# Interface mutations in a minibinder against a DUF4268 domain-containing protein

The starting design was an 86-residue minibinder that laid two helices against the strands and loops of a DUF4268 domain-containing protein from Cytophagales. All structures and binding effects described here were computed rather than measured.

Target: MKFISPSGSFEFSILGYGTKTTNWRERNNLLCQVSTIWRQQHDSQAAPLQTWEVGRLLSGLRSLWSKAANHVALTFSEPGLSLEATALPNDKYRLQIQLDHALTPVWHRYPDFPVELEMMLSRTQLQDAIRDLSGQLATYPER

Starting design: SPPLSPRERERAFREQFAGFRPVRRALLRELREHLPGFSEADEIALEARFYQLAARALAEVRALGGRITLEDVEARFARAQRELLQ

On binder helix 1, Arg21, Arg24, Arg25 and Arg29 faced the target strands bearing Arg94, Gln98, Glu116 and Glu118. Binder Phe13 and Phe17, together with Tyr51, Ala54, Ala55 and Leu58 of helix 2, surrounded Phe113 in a target loop. Each variant was made from the running best, initially this design.

## Arg21Gln

Binder Arg21 hydrogen-bonded to target Gln98 and lay against Glu116. With Arg21Gln, the modelled complex seemed far more tightly bound, and the mutation was kept. Gln21 only grazed target Gln98, Pro114 and Glu116, and binder Gln52 left target Tyr110. These contacts did not explain the gain, although thinning a crowded row of arginines may have helped.

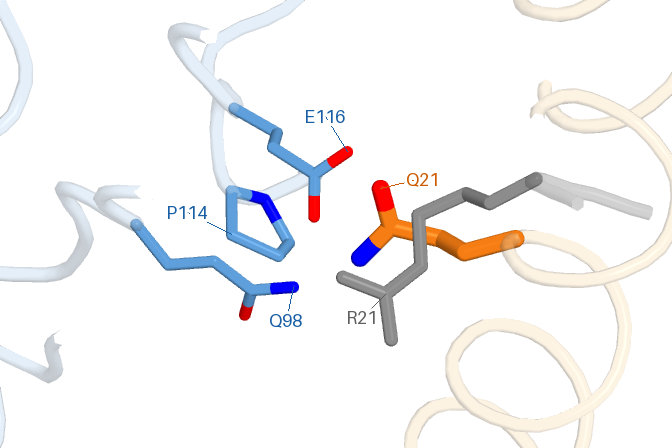
Arg21Gln near target Gln98, Pro114 and Glu116, with the old side chain gray, the new one orange and target residues blue. Each close-up shows one of several predicted models, with close polar atoms joined by dashes; the text goes by what most predictions agree on, which may be fewer bonds.

## Gln21Leu

The lightly engaged Gln21 was changed to leucine. Against the running best, this variant lost on predicted affinity. Leu21 skimmed target Gln98 and Glu116, while binder Arg25 shifted toward target Glu84 and Gln96, and binder Arg29 lost its salt bridge to target Glu118. A branched hydrophobe may have suited this polar surface poorly.

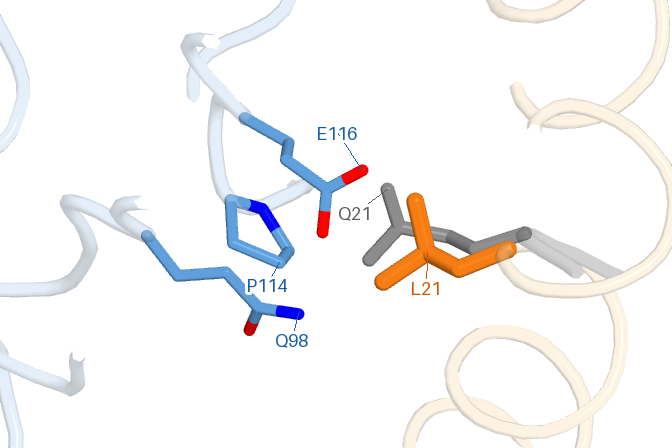
Gln21Leu near target Gln98, Pro114 and Glu116.

## Arg29Asp and Ala48Glu

Binder Arg29 paired with target Glu118 but pressed against the like-charged Arg94, while Ala48 on helix 2 scarcely reached target Tyr110. Once Arg29Asp and Ala48Glu were introduced, the computed interaction strengthened, and both were carried forward. Asp29 formed a salt bridge with target Arg94, though it sat near the acidic Glu118. Binder Glu48 paired with target Arg109, and both hydrogen-bonded to and rested on Tyr110. Better charge matching at either site could have been responsible.

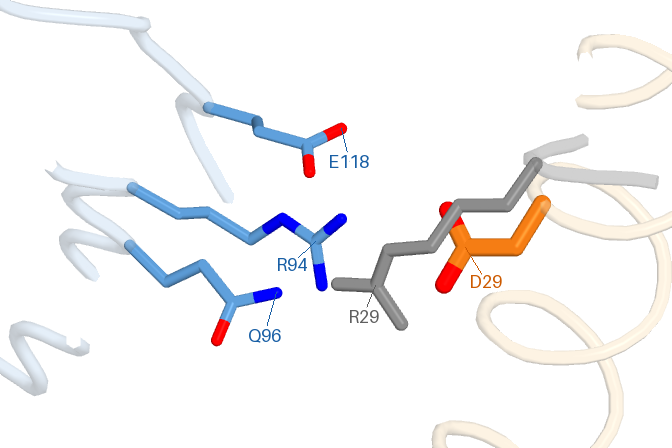
Arg29Asp near target Arg94, Gln96 and Glu118.

## Arg14Asn

Arg14 on binder helix 1 formed a salt bridge with target Asp100. With Arg14Asn applied, predicted binding was reduced. Asn14 held no lasting contact, probably because it was short and uncharged, and binder Glu47 also lost its bridge to target Arg39.

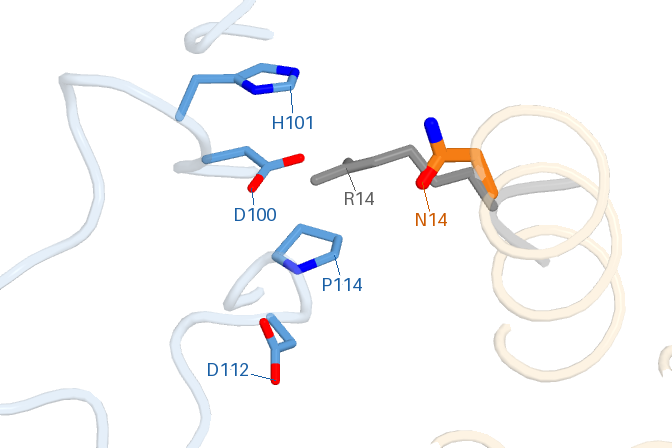
Arg14Asn near target Asp100, His101, Asp112 and Pro114.

## Ala54Pro

Binder Ala54 sat against target Phe113. The computed effect of Ala54Pro was to weaken binding greatly. Pro54 retained that contact, but proline lacks the amide hydrogen that a helix needs and probably distorted helix 2, whose Glu47 lost its bridge to target Arg39.

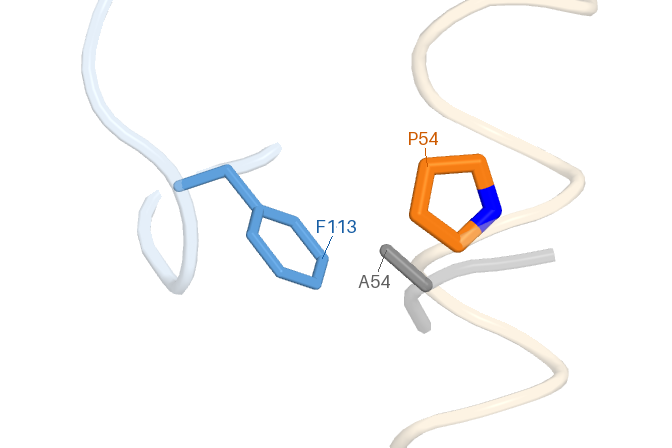
Ala54Pro beside target Phe113.

## Phe13Tyr and Phe17Leu

Both binder phenylalanines touched target Phe113, and Phe17 also met target Pro114. Given Phe13Tyr and Phe17Leu, predicted binding dropped sharply. Tyr13 merely brushed target Asp112, whereas Leu17 kept both partners. The added hydroxyl, the lost ring or both may have loosened the packing.

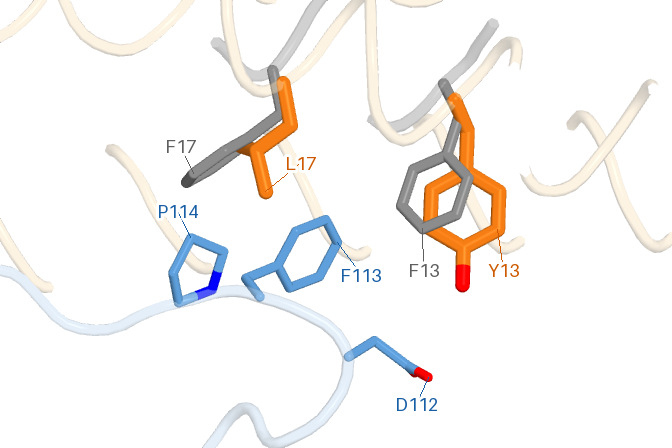
Phe13Tyr and Phe17Leu near target Asp112, Phe113 and Pro114.

## Gln21Leu in the Asp29 and Glu48 background

Binder Gln21, still just reaching target Gln98, Pro114 and Glu116, was again changed to leucine. The modelled complex seemed more loosely bound. Leu21 now lay against target Glu116, perhaps shielding the carboxylate from water without offering a hydrogen bond.

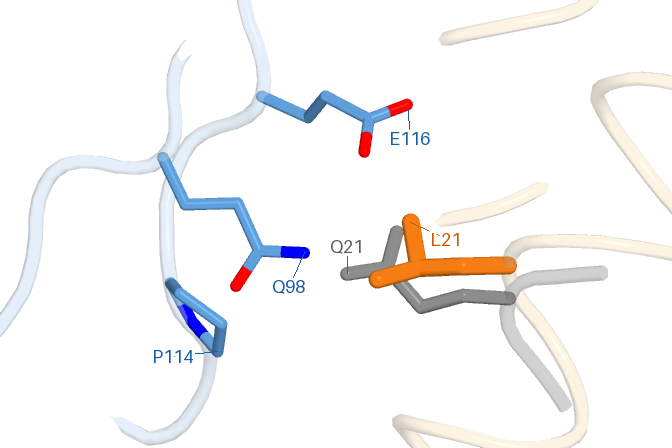
Gln21Leu beside target Gln98, Pro114 and Glu116.

## Glu48Leu

Binder Glu48 engaged target Arg109 and Tyr110. Against the running best, the Glu48Leu variant lost heavily on predicted affinity. Leu48 still rested on target Tyr110, but the salt bridge and hydrogen bond disappeared, as did the bridges made by binder Asp29 and Glu47. This suggested that packing alone could not replace the carboxylate.

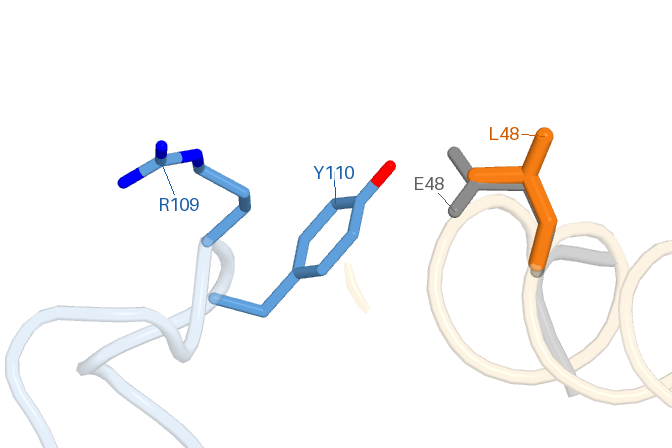
Glu48Leu near target Arg109 and Tyr110.

## Ile44Glu

Ile44 on binder helix 2 lay along target Arg39. Once Ile44Glu was introduced, the computed interaction weakened. Glu44 kept the contact and even added a salt bridge. Binder Glu47 already paired with that arginine, so another acid may not have repaid the cost of shedding water.

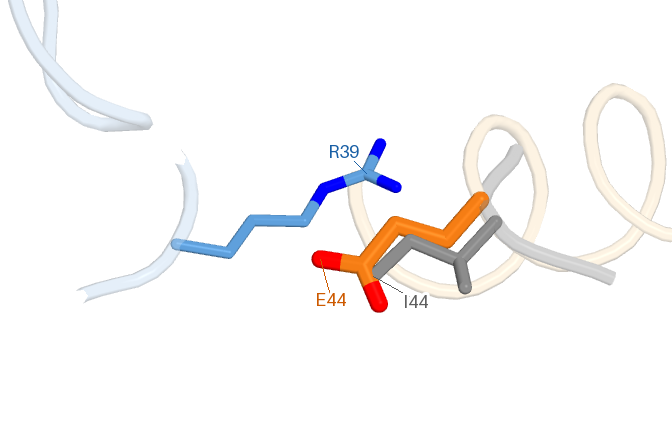
Ile44Glu beside target Arg39.

## Phe17Ile and Leu58Phe

Binder Phe17 contacted target Phe113 and Pro114, and binder Leu58 contacted target Asp112 and Phe113. With Phe17Ile and Leu58Phe applied, expected binding was greatly reduced. The binder could not be placed reliably, so no contacts could be interpreted. Either change might have spoiled the fit around target Phe113.

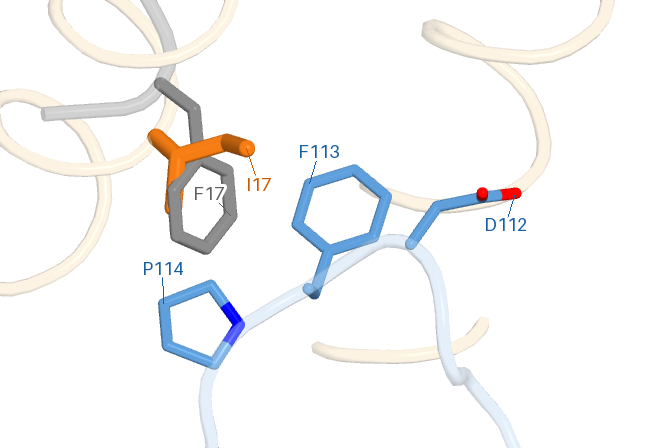
Phe17Ile with target Asp112, Phe113 and Pro114.

## Phe17Tyr and Glu48Asp

Binder Phe17 and Glu48 held the same target loop, the former at Phe113 and Pro114, the latter at Arg109 and Tyr110. What Phe17Tyr and Glu48Asp did to predicted binding was weaken it severely. Tyr17 hydrogen-bonded to the backbone of target Pro114, while binder Tyr51 lost that bond. The shorter Asp48 kept its polar contacts but no longer rested on target Tyr110. Competition between the binder tyrosines and the lost packing were both plausible causes.

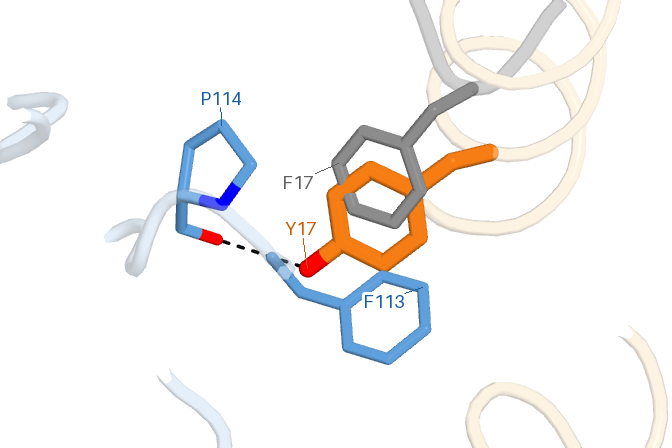
Phe17Tyr near target Phe113 and Pro114.

## Phe13Val

Binder Phe13 leaned on target Phe113. Given Phe13Val, computed binding rose, and this variant became the running best. Val13 hardly reached target Phe113, so the contacts did not account for the gain. A smaller side chain may have let its neighbours settle more comfortably.

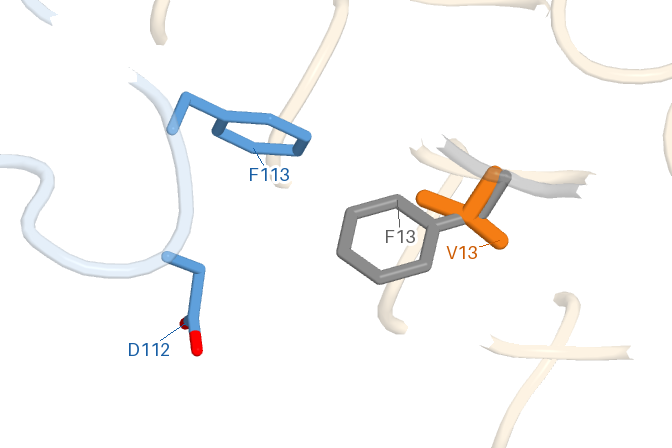
Phe13Val near target Asp112 and Phe113.

## Phe17Leu and Glu47Ile

Binder Phe17 covered target Phe113 and Pro114, and Glu47 on helix 2 paired with target Arg39. With Phe17Leu and Glu47Ile, the modelled complex seemed far more loosely bound. Leu17 lost target Pro114, Ile47 could form no salt bridge, and binder Arg14 lost its hydrogen bond to the backbone of target Asp112. New packing against target Pro6 and Trp38 apparently did not compensate. The effects of the two mutations could not be separated.

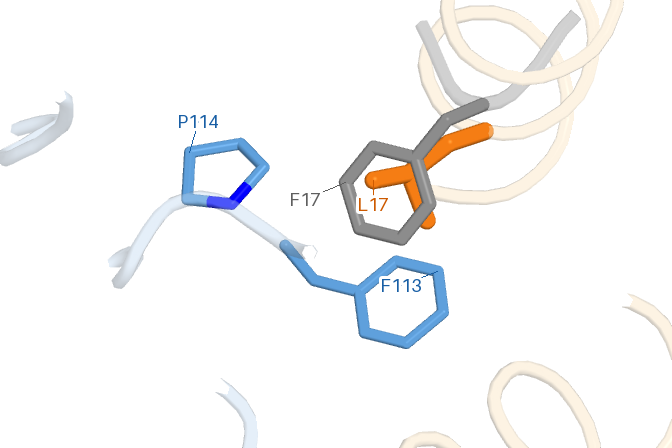
Phe17Leu near target Phe113 and Pro114.

## Arg25Tyr

Binder Arg25 formed a salt bridge with target Glu116. Against the running best, the Arg25Tyr variant lost on predicted affinity. Tyr25 hydrogen-bonded to target Glu116 and lay across it and Glu118, while binder Arg32 came near the like-charged target Arg94. A neutral ring probably served this acidic patch less well than a cation.

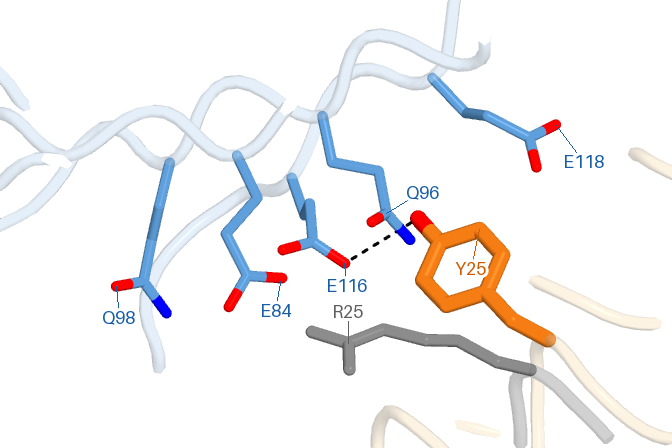
Arg25Tyr near target Glu84, Gln96, Gln98, Glu116 and Glu118.

## Arg24Lys

Binder Arg24 also paired with target Glu116. Once Arg24Lys was introduced, the computed interaction persisted essentially unaltered, and the running best was retained. Lys24 preserved the charge and the salt bridge, which likely explained the tie.

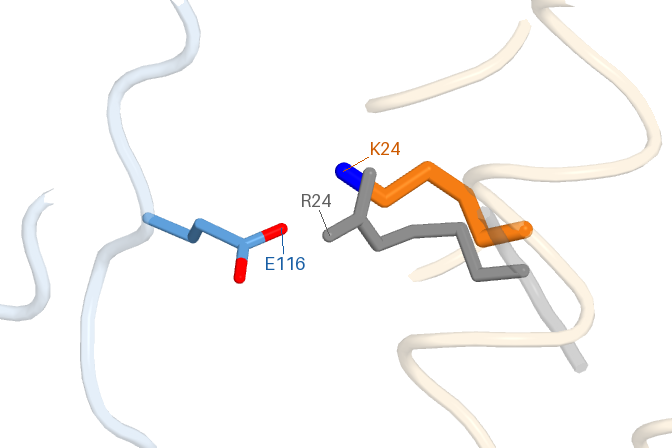
Arg24Lys beside target Glu116.

## Gln21Met and Glu30His

On binder helix 1, Gln21 grazed target Gln98 and Glu116, and Glu30 had no stable target partner. With Gln21Met and Glu30His applied, predicted binding was roughly maintained, and neither was adopted. Met21 lay against target Glu116, binder His30 stayed free, and binder Arg25 gained a bridge to target Glu84. Unbranched methionine may have fitted more easily than leucine, although it was not tested alone.

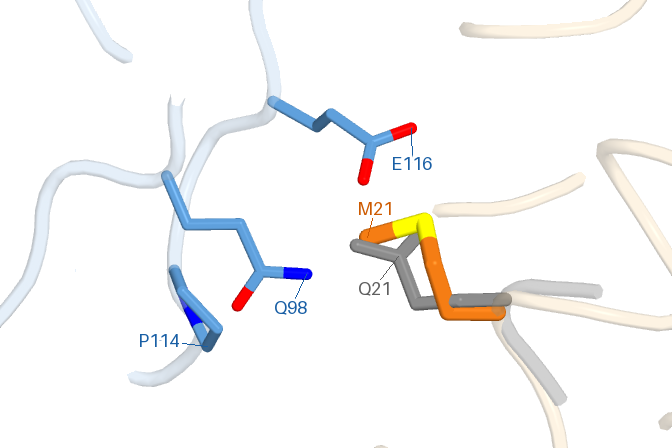
Gln21Met near target Gln98, Pro114 and Glu116.

## Tyr51Ile

Binder Tyr51 nestled among target His108, Tyr110 and Phe113 and hydrogen-bonded to the Pro114 backbone. The predicted effect of Tyr51Ile was to weaken binding drastically. No trustworthy arrangement of the complex emerged, presumably because isoleucine supplied neither the ring nor the hydroxyl that had anchored helix 2.

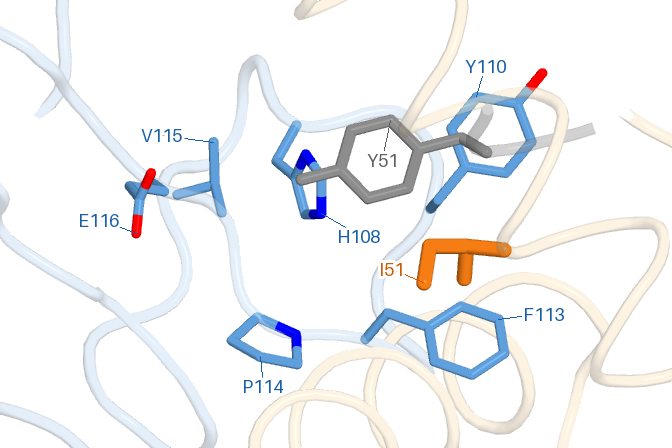
Tyr51Ile laid onto the earlier design's pose, with target His108, Tyr110, Phe113, Pro114, Val115 and Glu116.

## Arg24Leu

Binder Arg24, still paired with target Glu116, was changed to leucine. Computed binding stayed about level, and the mutation was not kept. Leu24 made no persistent contact, and binder Tyr51 lost its packing against target Phe113. The salt bridge appeared dispensable, perhaps because binder Arg25 served the same glutamate.

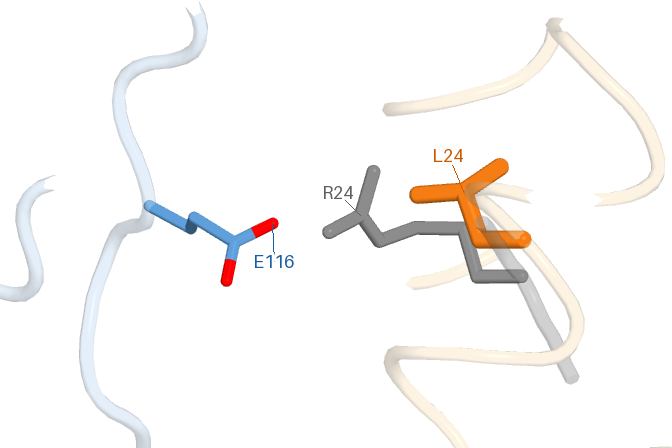
Arg24Leu beside target Glu116.

## The final design and what the target wanted

The best design combined Phe13Val, Arg21Gln, Arg29Asp and Ala48Glu. It was predicted to bind far better than the start, with a confidently modelled interface.

Final design: SPPLSPRERERAVREQFAGFQPVRRALLDELREHLPGFSEADEIALEERFYQLAARALAEVRALGGRITLEDVEARFARAQRELLQ

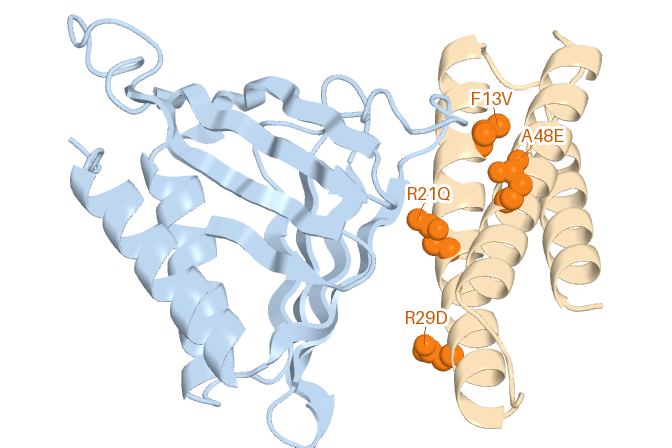
The final complex, with the target pale blue, the binder pale orange and side chains that differ from the start as orange spheres.

The predictions favored, above all, a close fit to the target loop from His108 to Pro114. On the binder, this meant tyrosine at 51 for its ring and hydrogen bond, and glutamate at 48 to meet target Arg109 and Tyr110. Phenylalanine at 17 probably mattered too: every variant lacking it fared far worse, though each carried a second mutation. Binder Ala54 and Leu58 completed the packing, and position 13 did better with the smaller valine.

Around this core, the predictions favored binder arginines at 14 and 25 facing target acids, isoleucine over glutamate at 44, and a neutral, unbranched side chain at 21. Aspartate at 29 was never assessed alone, and position 24 tolerated both lysine and leucine. They disfavored proline within helix 2, leucine at 21 or 48, and loss of the tyrosine at 51. An added salt bridge or hydrogen bond did not by itself ensure better predicted binding.